The target is a DUF5615 family PIN-like protein from Cyanophyceae, possibly a single domain of it. Its binding site combines an exposed strand with a neighbouring helical face.

Target sequence: MVWQEVCAEKRFFITLDLDFSDVRRFPPGTHPGILLLRSRNRSRQAVLEILTRVVNEQSLTALKGCLVVADEIQTRIRRPLQNP

The starting design is an 81-residue minibinder: QNFNFSFVLEKYKSVEAAEAKAESLQERVEEADGDKDAKLDILFNIRITLAAIKYDYPGSSKGKKVLKKYIKYIRKVEAQL

Structure prediction before any mutation:
């Protein structure tokens, strides 16, 4: 799926591709939201456990536009800049 | 086995439509008896379906029941593998 199609869908984009962590290329607030799954164990099951945890713990609808980076232990959120 | 993917959660027209998908996947798990890797792949797709319900229908009582049902099912199958 190409990035233009992701933005047209206006839904959270879920990926293992670390290129999407580059906030200069993908600034929070300019996309529907990115969930980047960082797993040391790249097995299908290990990645799914992270995804399941994030969906259960977070409202991705409430994190629209954010870069959300999740690994086996924690979830970090990069939010769109709020104007002071 | 390593894998890499990128996707957008599928949007179902209703909780009932997503439940029908989960039921279809459950049948495929049972048809894959004796094939652990096939079962794990199908269980993966059930978890993705449940994530889609949670994403689009987070306040639905029907949705919550479907999630509970299939989380229990997945755990049961995984315990037997």
């Amino acid at each position: 799926m190409v990035w233009q199609e992701v933005c047209a869908e206006k839904r959270f984009f879920i990926t293992l591709d670390l290129d999407f962590s580059d906030v200069r290329r993908f600034p929070p607030g300019t996309h529907p939201g990115i969930l980047l799954l960082r797993s040391r164990n790249r097995s299908r099951q290990a990645v799914l456990e992270i995804l399941t945890r994030v969906v259960n713990e977070q409202s991705l609808t409430a994190l629209k536009g954010c870069l959300v980076v999740a690994d086996e232990i924690q979830t970090r959120i990069r939010r769109p800049l709020q104007n002071p | 086995q390593n894998f890499n993917f990128s996707f957008v959660l599928e949007k179902y027209k209703s909780v009932e439509a997503a439940e029908a998908k989960a039921e279809s996947l459950q049948e495929r798990v049972e048809e894959a008896d004796g094939d652990k890797d096939a079962k794990l792949d199908i269980l993966f797709n059930i978890r993705i379906t449940l994530a889609a319900i949670k994403y689009d229908y987070p306040g639905s009582s029907k949705g919550k029941k479907v999630l509970k049902k299939y989380i229990k099912y997945i755990r049961k199958v995984e315990a037997q593998l």

Binder residues F5 to L9 run alongside target R11 to L16, while the binder's second helix lies across target R44, L48 and V55. None of these binders has been made or tested, so every structure and outcome is a prediction. Each step edits the current lead, meaning the best design so far.

## Step 1: R75K

Binder R75, in the third helix, has no lasting contact with the target. Is R75K expected to weaken binding?

Prediction: No, binding is essentially unchanged. Lysine makes no lasting contact either, so this probably just exchanges positive side chains outside the interface. The starting design remains the current lead.

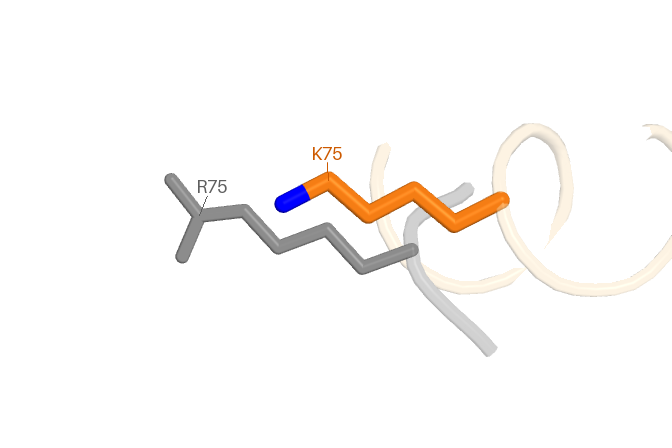
R75K, with the old side chain gray and the new one orange; target residues, blue in close-ups, are too distant to appear here. Throughout, dashed lines are the polar contacts of just the one model drawn; the text goes by what most predictions agree on, which may be fewer bonds.

## Step 2: K54Q

Binder K54, in the second helix, rests against target V55. Consider K54Q: does modelled binding drop?

Prediction: No, it holds steady. Glutamine only grazes target V55, Q58, S59 and T61. Elsewhere, binder L9 gains a backbone hydrogen bond with target F12, and binder V8 leaves target F13. The positive charge seems dispensable, but the edit is not kept.

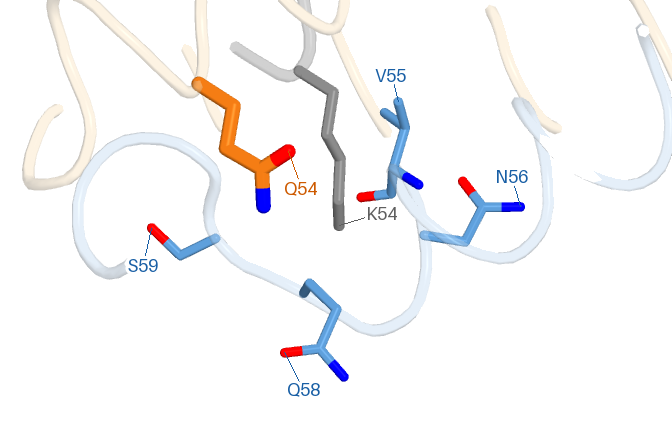
K54Q beside target V55, N56, Q58 and S59.

## Step 3: F3Y

Binder F3, in the opening loop, touches target S43, R44 and V47. We need predicted binding at least as good as the current lead's. Does F3Y clear that bar?

Prediction: Yes, it matches it. Tyrosine gives up those contacts and merely brushes target L16, which suggests that this loop's packing contributes little. F3 stays.

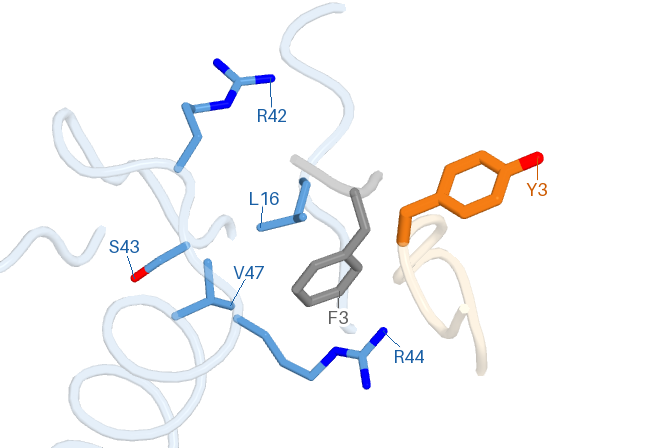
F3Y with target L16, R42, S43, R44 and V47.

## Step 4: L67F

Binder L67, in the third helix, makes no consistent target contact. Would L67F be expected to bind better or worse than the current lead?

Prediction: Far better. Phenylalanine reaches target T52 and N56. Binder K54 also gains a hydrogen bond to target N56, and binder E78 settles against target Q45. The benefit may come from how the helices sit in this particular design as much as from the ring itself. L67F is carried forward.

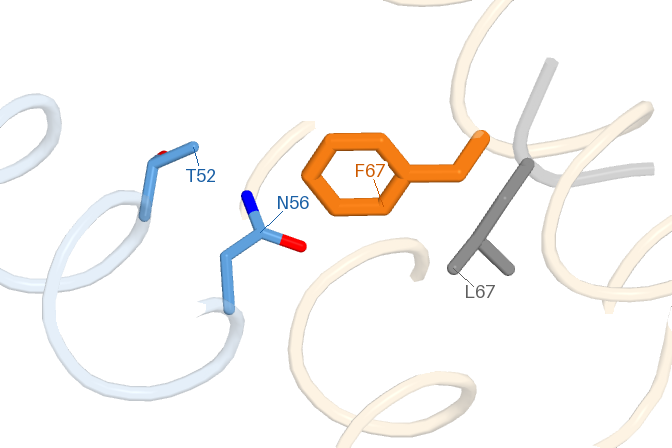
L67F beside target T52 and N56.

## Step 5: R47E

Binder R47, in the second helix, lies against target L48 and forms a salt bridge with target E49. Does reversing its charge with R47E weaken computed binding?

Prediction: No, it strengthens it. Glutamate loses the salt bridge but contacts target L48, L51 and T52, with a hydrogen bond to T52. Packing shifts elsewhere too: binder L9 engages target F12, for example, while binder K54 stops leaning on target V55. A closer fit against the target helix plausibly outweighs the lost charge pair. R47E joins the current lead.

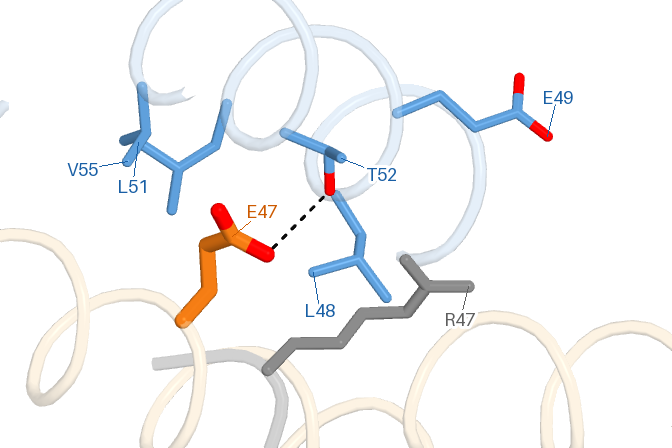
R47E among target L48, E49, L51, T52 and V55.

## Step 6: F44W

Binder F44, in the second helix, sits on the hydrophobic patch of target V47, L48 and L51. Take F44W: does predicted binding fall?

Prediction: Yes, it falls. Tryptophan keeps those neighbours and adds target L37, but binder I48 loses target L51, and binder Y55 loses its hydrogen bond to the backbone of target F12. The larger ring may push nearby residues out of place. F44 is retained.

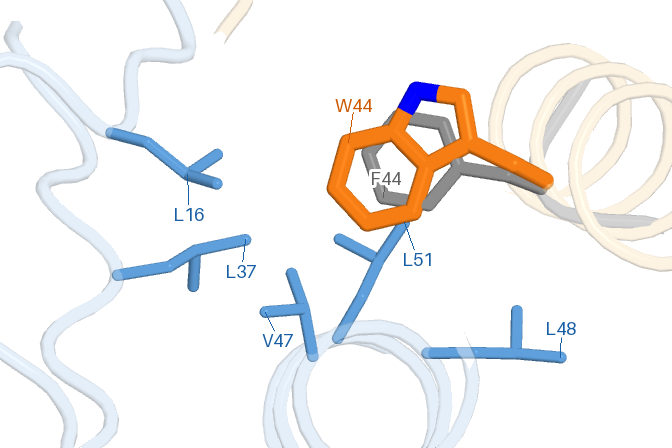
F44W with target L16, L37, V47, L48 and L51.

## Step 7: E78M

Binder E78, in the third helix, touches target L48 and lies near the similarly charged target E49. Is E78M expected to bind at least as well as the current lead?

Prediction: Yes, about equally well. Methionine removes the like-charge pairing and meets target Q45, L48 and E49. That repulsion is perhaps mild, since water screens exposed charges. The edit is left behind.

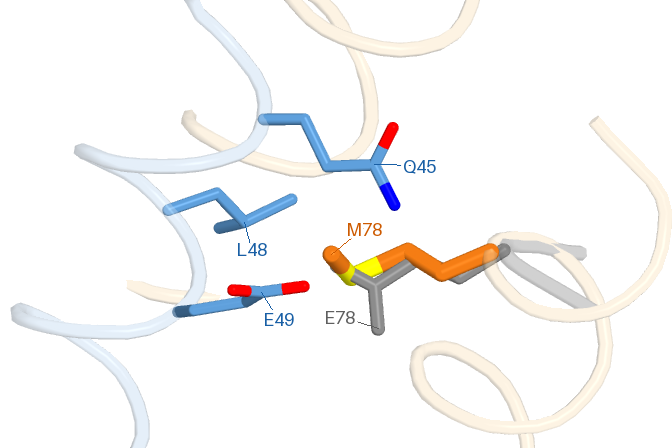
E78M next to target Q45, L48 and E49.

## Step 8: L40T

Binder L40, in the second helix, leans on target R44 and Q45. Is modelled binding better or worse with L40T?

Prediction: Worse than the current lead. Threonine still touches target R44 but trades Q45 for L48. Being shorter, more polar and less suited to a helix than leucine, it probably supports this part of the interface less well. L40 stays.

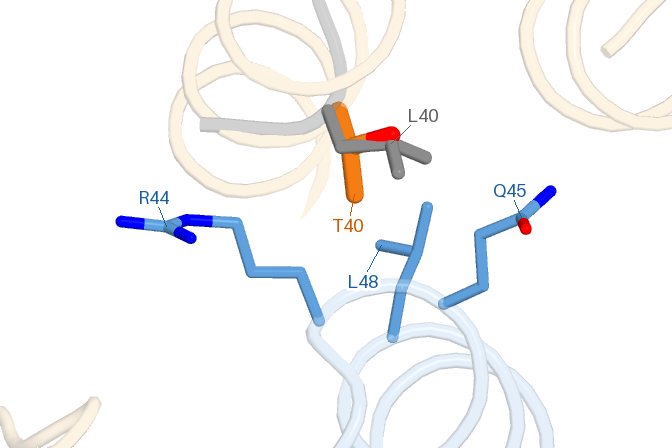
L40T beside target R44, Q45 and L48.

## Step 9: D37N

Binder D37, in the second helix, rests against target R44 and forms a salt bridge with it. Does D37N make for a weaker predicted binder?

Prediction: No, binding is about the same. Asparagine keeps the contact without the salt bridge, and binder Y55 loses its hydrogen bond to target F12. Binder D41 also pairs with target R44, which may make this charge redundant. The current lead keeps D37.

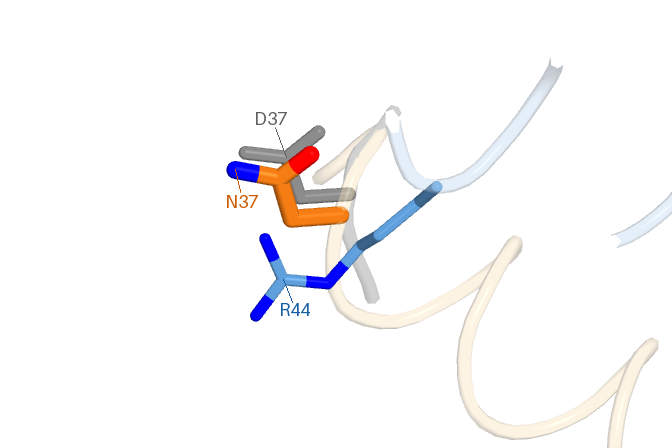
D37N facing target R44.

## Step 10: K54Y

In the current lead, binder K54 donates a hydrogen bond to the backbone of target V55. Judge K54Y: does computed binding drop?

Prediction: Yes, it drops sharply. Tyrosine lies against target V55 and N56 without that bond. The strand contacts also rearrange: binder L9 loses its backbone pairing and packing with target F12, and binder V8 shifts from target V6 to F13. Since glutamine is tolerated here in an earlier design, the likelier problem is a bulky ring disturbing the fit, rather than the missing charge. The edit is discarded.

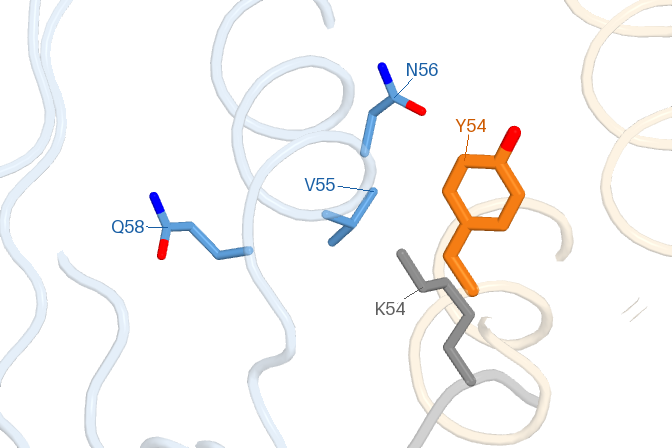
K54Y with target V55, N56 and Q58.

## Step 11: E47M

Binder E47 contacts target L48, L51 and T52 and hydrogen-bonds to T52. Does E47M meet the bar set by the current lead's predicted binding?

Prediction: Yes, and surpasses it. Methionine gives up the hydrogen bond, keeps the packing and extends it to target V55, while binder V8 regains target F13. Comparing arginine, glutamate and methionine suggests that what matters here is covering a largely hydrophobic surface, which a flexible nonpolar chain can do without burying a charge. E47M is carried forward alongside L67F.

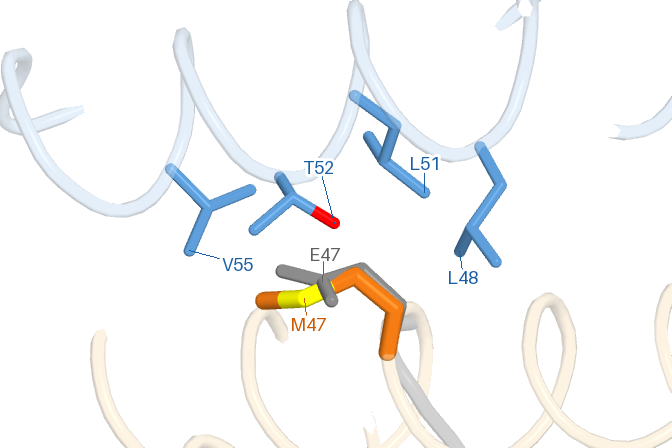
E47M among target L48, L51, T52 and V55.

## Step 12: F67G

Binder F67 now rests on target V55. Would F67G, which removes the side chain, be predicted to bind better or worse?

Prediction: Neither; about the same. Glycine has no lasting target contact, and the contacts do not explain why the large gain of step 4 survives. One possibility is that binder M47, which also covers target V55, has made the ring unnecessary. F67 remains in the current lead.

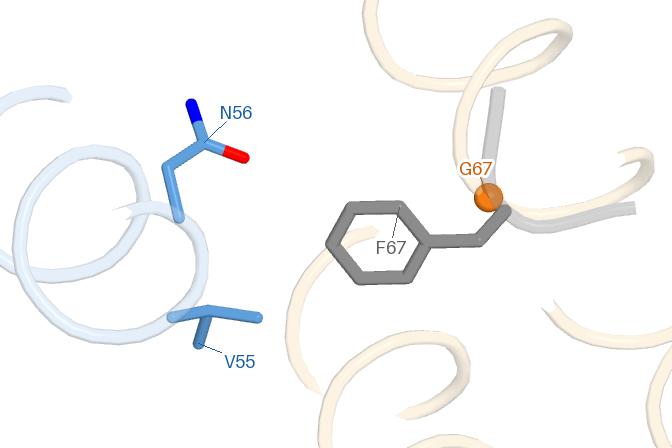
F67G near target V55 and N56.

## Step 13: F44M

Binder F44 now nestles among target L37, V47, L48 and L51. Does F44M weaken modelled binding?

Prediction: No, it is effectively unchanged. Methionine touches target R44, V47 and L48, and binder I74 takes over from binder M47 in contacting target L48. A flexible hydrophobic chain apparently fits where the bulkier tryptophan struggles. With no gain, F44 stays.

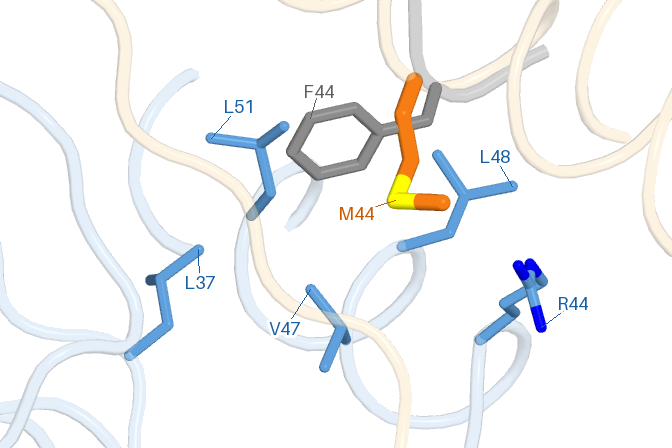
F44M with target L37, R44, V47, L48 and L51.

## Step 14: A51L

Binder A51, in the second helix, presents its methyl group to target V55. Consider A51L: is binding expected to decline?

Prediction: No, it holds level. Leucine reaches target L60 as well as V55, but binder V8 and L9 lose their packing against target F13 and F12, respectively. The gain and losses may cancel, and the edit is not adopted.

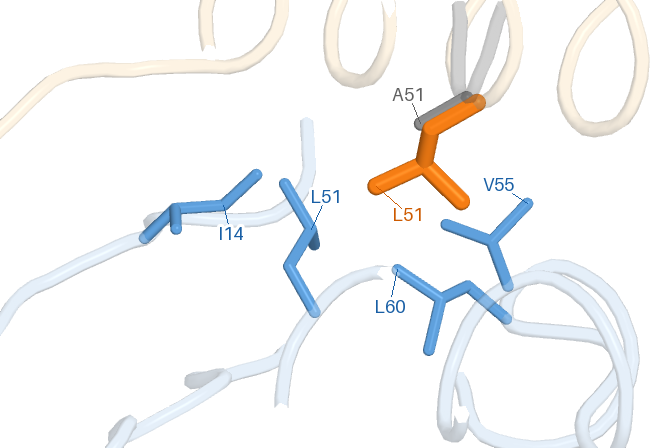
A51L beside target I14, L51, V55 and L60.

## Step 15: L9A

Binder L9, just past the strand, makes backbone hydrogen bonds to target R11 and F12 and tucks against target F12 and I14. Can L9A at least equal the current lead in predicted binding?

Prediction: No, it falls short. Alanine retains only the bond to target R11, and binder F5 loses touch with target V47. Leucine's side chain probably anchors this segment and holds its backbone in position to pair. L9 is retained.

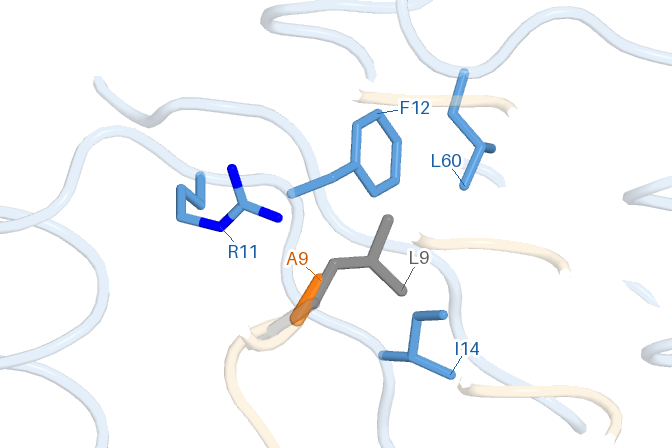
L9A with target R11, F12, I14 and L60.

## Step 16: F7I

Binder F7, in the strand, pairs backbone to backbone with target I14 and also packs against it. Does F7I leave computed binding better or worse?

Prediction: Neither; it is much the same. Isoleucine keeps the backbone bond but loses the packing, and binder F5 and V8 lose contact with target V47 and F13, respectively. Isoleucine suits strands, and backbone pairing may matter more here than the ring. The edit is not kept.

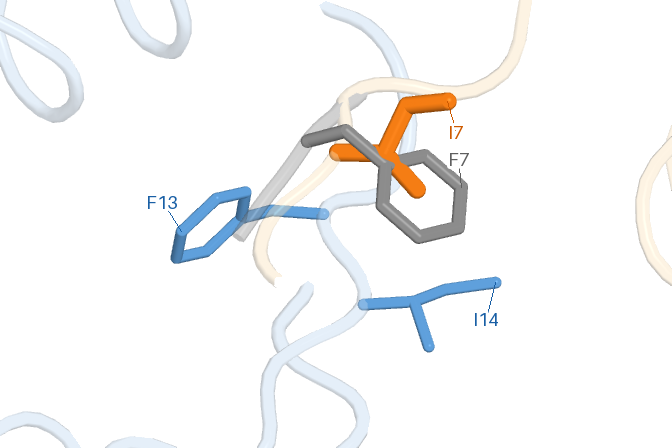
F7I alongside target F13 and I14.

## The final design and its lessons

The best design is the lead from step 11. It carries R47M/L67F relative to the start and is predicted to bind far better, with a confidently modelled interface.

Final sequence: QNFNFSFVLEKYKSVEAAEAKAESLQERVEEADGDKDAKLDILFNIMITLAAIKYDYPGSSKGKKVFKKYIKYIRKVEAQL

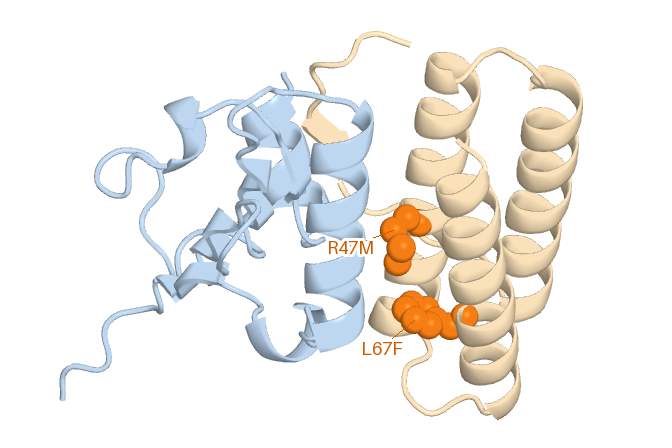
The final complex, with the target pale blue, the binder pale orange and the R47M/L67F side chains as orange spheres.

What, then, does this target want? The predictions favor a binder strand paired with the backbone of target F12 to L16, anchored by a substantial hydrophobic side chain, here leucine, at binder position 9. Position 7 accepts phenylalanine or isoleucine.

Against the target helix from R44 to V55, they favor nonpolar side chains on the binder's second helix: leucine at 40, phenylalanine or methionine at 44, and methionine at 47. Binder position 54 suits a slender polar residue such as lysine or glutamine. Phenylalanine at binder position 67 brings a large predicted gain early but is dispensable in the final design.

Binder Y55 and the salt bridges from binder D41 and D56 to target R44 and R11 also feature in the modelled interface, though no edit tests them. Removing the charge at binder position 37 or 78 makes little predicted difference. The predictions disfavor oversized rings, namely tryptophan at binder position 44 and tyrosine at 54, and shortening the leucines at 9 and 40.